Single substitutions in a nanobody designed against a Microviridae nonstructural protein

The target is a nonstructural protein from unclassified Microviridae, or possibly one domain of it: MKTWNVRDQTDTTLATTLARTYKEIEATYKHVRTAATIEDAEFYIDMVFRKKAFANDIEMEQIRRRINNGEEE

The starting binder is a nanobody (VHH), numbered sequentially along its chain rather than by an antibody scheme: QVQLQESGGGLVQAGGSLRLSCAASERTYRFNDVGWFRQAPGREREFLAQINFIEGTTYYAESVKDRTTISRDNAKNTVYLEMNNLNADDTGIYFCAATELGVLRDNGNADYWGQGTQVTVSS

The two are predicted to dock like this:
Amino acid sequence: MKTWNVRDQTDTTLATTLARTYKEIEATYKHVRTAATIEDAEFYIDMVFRKKAFANDIEMEQIRRRINNGEEE
Amino acid sequence: QVQLQESGGGLVQAGGSLRLSCAASERTYRFNDVGWFRQAPGREREFLAQINFIEGTTYYAESVKDRTTISRDNAKNTVYLEMNNLNADDTGIYFCAATELGVLRDNGNADYWGQGTQVTVSS
């Protein structure tokens, strides 16, 4: 089993993980700009894409929970 | 094809220290978090510590934070766990684990696991 699953996380964990992921995206861009080889730059660019997709997954889960809580009220 | 290999387990006397290593088969820059869990027989797996690859920040389980240190050596693709003042409750199998994207401390969500190394604390 390899997948960290947003649906299994608490609201607090989603929020803290999202904030951390945004900080990591910024830090990863710095690595892209300072990479000494094309291979390293490609590695960090790929990492940025994957982290952005992950942040999007977290945000969608937060939205889904907010909508579902409204429906239960 | 990422593989994690623990080493440094074995028999340790109470009051002593353990020093575990986790070597990765590839650059640790592919991981988001790398860290350690342990499991005693008949108990649930317990998170101990993690280190974030990009930021270098550390996070420790409250129960062990006063006596535990996680560190990394990127040149060797290795993460280390030191734990001091060991007692019988520290006996168990110690696992290295990693995530590519998620937070490691939420047990059961790691993308990669080592085989584990036994640590036994004698009195």

All structures and binding outcomes here are computed predictions, with no experimental measurement behind them.

The first design has threonine in place of Arg105 in the binder's CDR3, and is predicted to bind on par with the baseline, the best design so far. Arg105 only grazes target Thr16, and threonine makes no steady contact. Elsewhere, binder Glu100 gains a salt bridge to target Arg50, while binder Gly102 loses its backbone hydrogen bond to target Arg20. Position 105 appears peripheral, and the starting sequence remains the baseline.

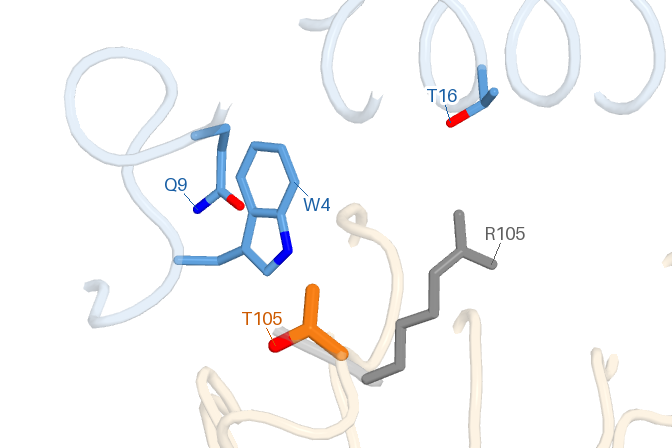
Threonine in place of Arg105, with the old side chain in gray, the new one in orange and target Trp4, Gln9 and Thr16 in blue. The close-ups each come from a single predicted structure, whose polar contacts are dashed; a bond that most other predictions lack is treated as absent in the text.

Aspartate in place of Gly102 in CDR3 is predicted to be unfavorable for binding. The glycine backbone hydrogen-bonds to target Arg20, whereas the variant cannot be placed on the target with confidence. A short, charged side chain may be poorly accommodated near target Trp4 and Phe54, but without a reliable structure this is conjecture. The baseline is unchanged.

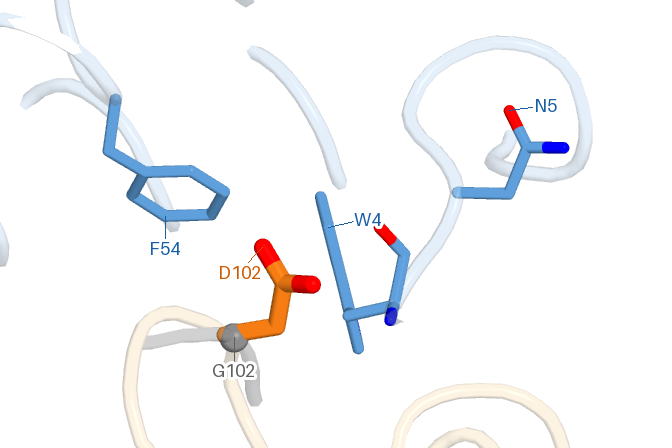
Aspartate in place of Gly102, with the variant laid onto the earlier design's pose and target Trp4, Asn5 and Phe54 drawn.

With phenylalanine in place of Ala110 in CDR3, predicted binding drops. Alanine makes only marginal contact with target Lys2, and the variant again has no dependable binding orientation. The bulky ring might disturb the conformation of the loop, although no contacts are available to confirm this. Ala110 is retained.

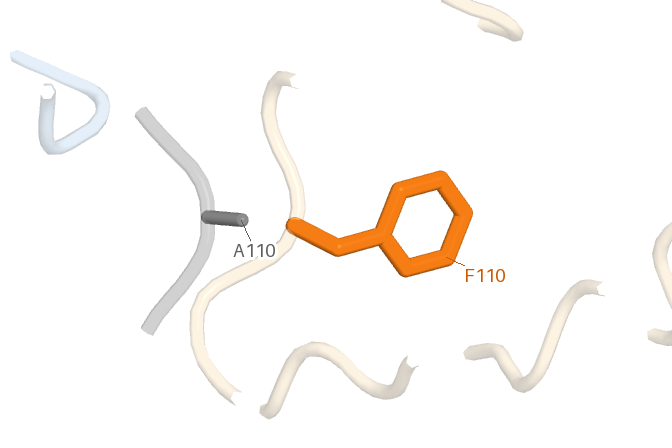
Phenylalanine in place of Ala110, with no target residue close enough to be drawn.

The design with leucine in place of Glu55 in CDR2 is expected to bind much more strongly than the baseline. Glutamate only brushes target Lys23, Glu24 and Ala27, whereas leucine packs against Lys23 and Glu24. Although these helical residues end in charged groups, their carbon stems offer a nonpolar surface. Leucine probably fits that surface well, and it also removes a negative charge from beside Glu24. This design becomes the baseline.

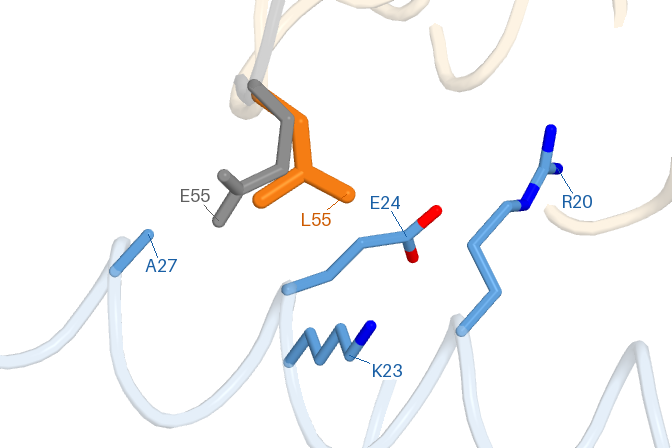
Leucine in place of Glu55, shown with target Arg20, Lys23, Glu24 and Ala27.

For glutamine in place of Gly102 in CDR3, the computed effect on binding is favorable. In this baseline the glycine makes only glancing contact with target Trp4, Arg20 and Phe54, while glutamine rests against Trp4. Binder Val103 also gains packing on target Arg20, although binder Phe53 loses contact with target Met47. Being longer than aspartate and uncharged, glutamine is plausibly better suited to lying along the tryptophan ring. It joins Leu55 in the baseline.

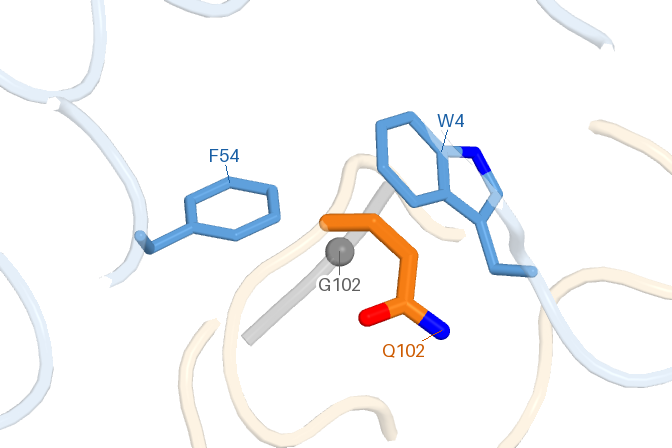
Glutamine in place of Gly102, shown with target Trp4 and Phe54.

Given isoleucine in place of Leu101 in CDR3, modelled binding falls sharply. Both side chains pack against target Arg50, Lys51 and Phe54, so the local contacts do not explain the loss. Elsewhere, binder Arg30 trades its proximity to target Arg50 for a salt bridge with target Asp40, and binder Ile54 leaves target Ala27. Isoleucine branches closer to the backbone, which may spoil the fit. Leu101 stays.

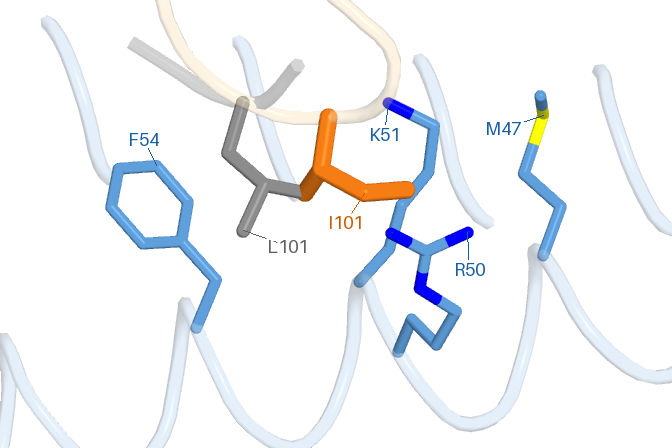
Isoleucine in place of Leu101, shown with target Met47, Arg50, Lys51 and Phe54.

The design with tryptophan in place of Arg30 in CDR1 is predicted to bind more strongly than the baseline. Arg30 holds a positive charge close to target Arg50, whereas the neutral tryptophan makes only light contact there. Binder Phe53 regains its packing on target Met47, and binder Ile54 reaches target Tyr44. The benefit likely comes from relieved repulsion and better CDR2 packing more than from the ring's own contact. The baseline now carries Trp30, Leu55 and Gln102.

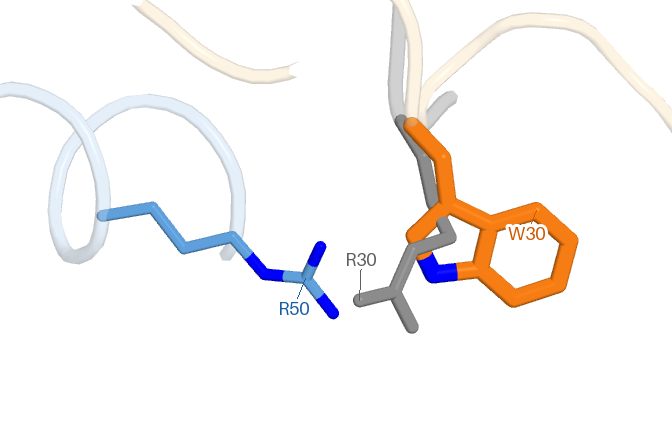
Tryptophan in place of Arg30, shown with target Arg50.

Phenylalanine in place of Tyr29 in CDR1 is predicted to be about neutral for binding. Tyrosine packs against target Phe43, while phenylalanine only skims target Arg50. Binder Arg27 also leaves Phe43, but binder Trp30 comes to lie against it. One aromatic residue appears to stand in for another, which could explain the similar outcome. The baseline keeps Tyr29.

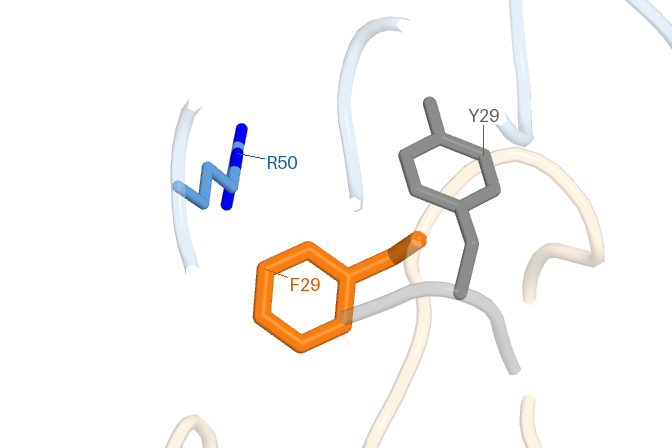
Phenylalanine in place of Tyr29, with the old binder laid onto the new pose and target Arg50 drawn.

With isoleucine in place of Leu101, now in the Trp30 background, predicted binding again drops steeply. Leucine packs on target Lys51 and Phe54, and isoleucine adds Arg50, but the binder shifts on the target. Binder Glu100 gains a salt bridge to target Arg50, while binder Asn32 loses its hydrogen bond to target Glu24 and binder Phe53 leaves target Met47. The loss in both backgrounds suggests that this site is sensitive to side-chain shape. The substitution is not kept.

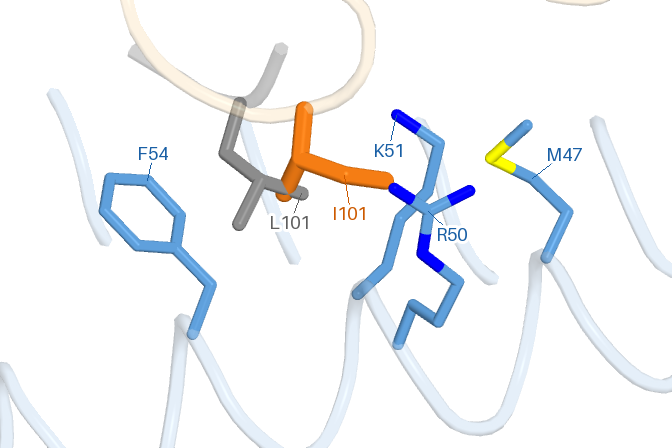
Isoleucine in place of Leu101 in the Trp30 background, shown with target Met47, Arg50, Lys51 and Phe54.

The design with glutamate in place of Asp33 in CDR1 is expected to bind more weakly than the baseline. Both acids form a salt bridge with target Arg20, and glutamate also packs against it. Binder Trp30 replaces binder Arg27 on target Phe43. These contacts give no clear reason for the decline, though the longer side chain may cost more to hold in position. Asp33 is retained.

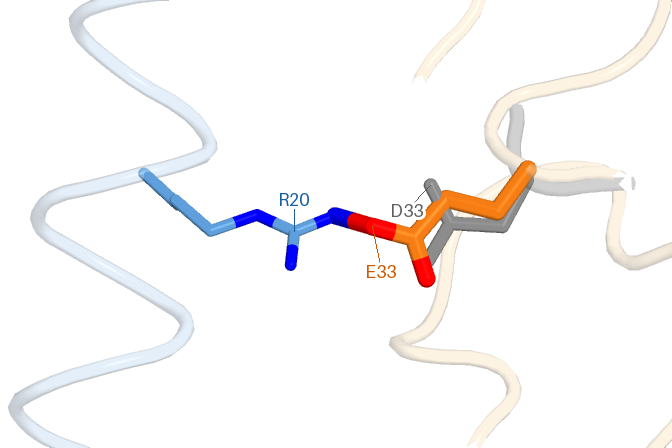
Glutamate in place of Asp33, shown with target Arg20.

For glycine in place of Gln102, which restores the starting CDR3, the prediction is unfavorable. Side-chain packing on target Trp4 gives way to a backbone hydrogen bond with target Arg20. Binder Val103 leaves Arg20, packing on target Thr17 and hydrogen-bonding through its backbone to Trp4, and binder Ile54 loses target Tyr44. The recovered hydrogen bonds apparently do not compensate for the lost packing, so Gln102 stays.

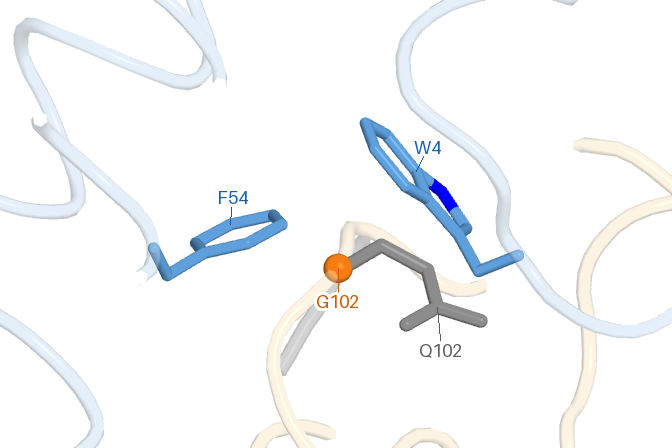
Glycine in place of Gln102, shown with target Trp4 and Phe54.

Given tyrosine in place of Leu55 in CDR2, computed binding falls markedly. Where leucine packs on target Lys23 and Glu24, tyrosine hydrogen-bonds to the Lys23 backbone and packs on Glu24 and Ala27. The binder shifts, and despite new hydrogen bonds to target His31 and Arg20, its Asn32 and Asn52 lose their bonds to Glu24 and its Asp33 loses the salt bridge to Arg20. The ring seems too large to fit without disrupting this polar network. Leu55 is retained.

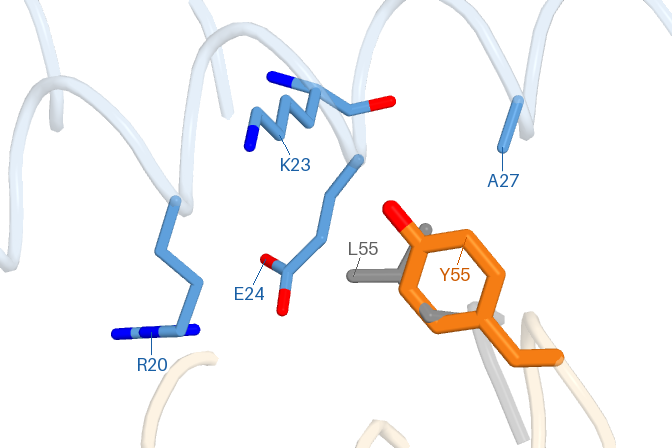
Tyrosine in place of Leu55, shown with target Arg20, Lys23, Glu24 and Ala27.

The design with alanine in place of Val103 in CDR3 is predicted to bind more weakly than the baseline. Valine packs against target Arg20, which alanine hardly reaches. A methyl group is probably too small to cover the arginine's carbon stem, and a new salt bridge between binder Glu100 and target Arg50 does not appear to make up the difference. The baseline is unchanged.

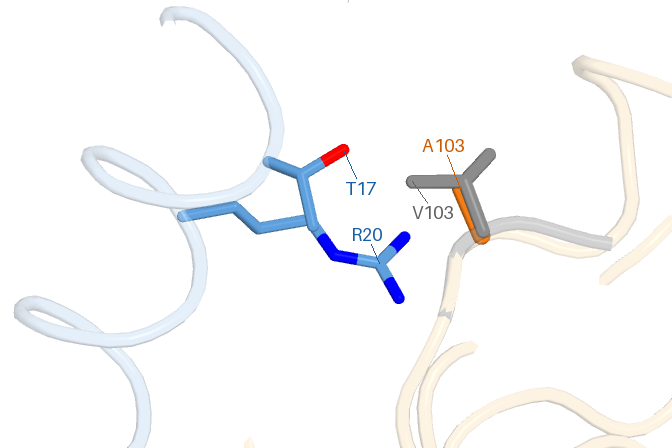
Alanine in place of Val103, shown with target Thr17 and Arg20.

Glutamine in place of Leu101 in CDR3 is predicted to be strongly unfavorable. It keeps leucine's packing on target Phe54 but not on Lys51. Binder Asn32 also loses its hydrogen bond to target Glu24, and binder Asn109 leaves target Trp4. Together with the isoleucine designs, this suggests that the site needs both the nonpolar character and the shape of leucine. Leu101 stays.

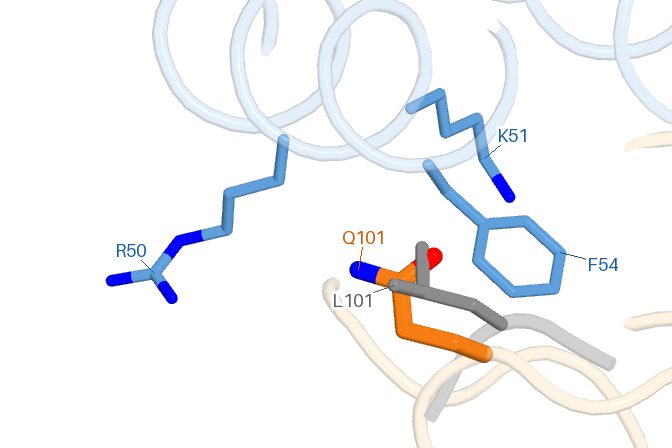
Glutamine in place of Leu101, shown with target Arg50, Lys51 and Phe54.

With isoleucine in place of Leu55 in CDR2, predicted binding drops substantially. Isoleucine packs on target Lys23 and Glu24 just as leucine does, and the only contact lost is between binder Ile54 and target Tyr44. That hardly accounts for so large an effect. Branching next to the backbone may alter the loop or loosen the fit. The substitution is not carried forward.

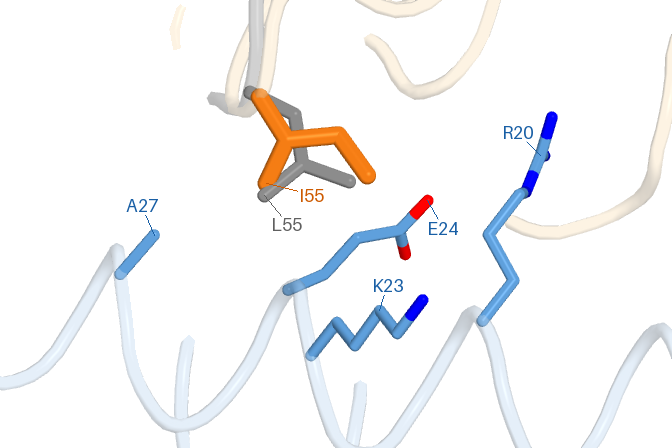
Isoleucine in place of Leu55, shown with target Arg20, Lys23, Glu24 and Ala27.

The design with threonine in place of Leu55 is expected to bind far more weakly than the baseline. Leucine's packing on target Lys23 and Glu24 gives way to faint contact with Glu24 and Ala27. Binder Arg27, Phe53 and Ile54 also lose packing on target Phe43, Met47 and Tyr44, respectively. Threonine is probably too short and polar, and it branches as isoleucine does, so simply being uncharged seems insufficient here. The baseline keeps Leu55.

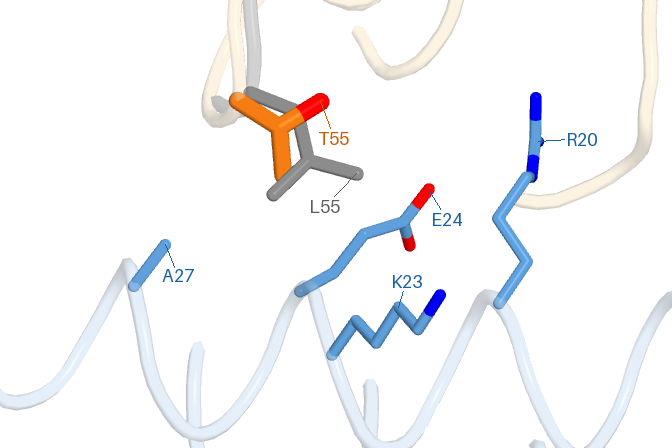
Threonine in place of Leu55, shown with target Arg20, Lys23, Glu24 and Ala27.

For threonine in place of Ile54 in CDR2, the computed effect is unfavorable. Isoleucine spans target Glu24, Ala27, Tyr44 and Met47, whereas threonine packs only on Glu24. Binder Thr28 and Phe31 gain contact with target Phe43, but binder Asn32 loses its hydrogen bonds to target Glu24 and Lys51, and binder Phe53 leaves Met47. The smaller, polar side chain likely underfills a largely nonpolar site. Ile54 is retained.

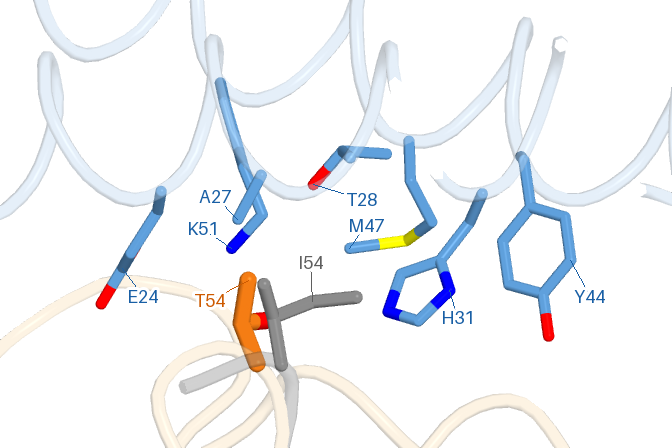
Threonine in place of Ile54, shown with target Glu24, Ala27, Thr28, His31, Tyr44, Met47 and Lys51.

The best design overall has tryptophan in place of Arg30, leucine in place of Glu55 and glutamine in place of Gly102. It is predicted to bind far better than the starting nanobody, with moderate confidence in the modelled interface.

Its sequence is: QVQLQESGGGLVQAGGSLRLSCAASERTYWFNDVGWFRQAPGREREFLAQINFILGTTYYAESVKDRTTISRDNAKNTVYLEMNNLNADDTGIYFCAATELQVLRDNGNADYWGQGTQVTVSS

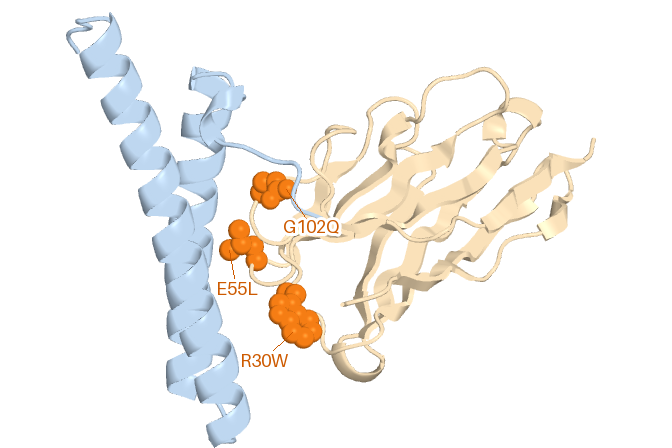
The whole final complex, with the target in pale blue, the binder in pale orange and the side chains that differ from the start as orange spheres.

Against this target, the predictions favor closely fitted nonpolar side chains on the helices. Leucine is preferred at binder position 55, against target Lys23 and Glu24, and at 101, against target Lys51 and Phe54. Binder Ile54 suits the patch around target Ala27, Tyr44 and Met47, and valine at 103 covers target Arg20 better than alanine. Glutamine is favored at 102, against target Trp4, and tryptophan over arginine at 30, near target Arg50.

Polar contacts accompany this packing. Binder Asp33 pairs with target Arg20, binder Asn32 and Asn52 hydrogen-bond to target Glu24, and Asn32 also bonds to target Lys51. Binder Arg27 pairs with target Asp40, binder Tyr29 and Phe53 pack on target Phe43, and the backbone of binder Gly108 and Ala110 bonds to target Thr3. Of these contacts, those of Arg27, Asn32, Asn52, Phe53 and Gly108 are untested by direct substitution. Positions 29 and 105 appear to tolerate the replacements tried.

The predictions disfavor like charges near target Glu24 and Arg50, isoleucine or polar residues at binder positions 55 and 101, a bulky tyrosine at 55, smaller side chains at 54 and 103, glutamate at 33, aspartate or glycine at 102, and phenylalanine at 110. They also caution against seemingly conservative substitutions, since a side chain can touch the same target residues and still give much weaker predicted binding.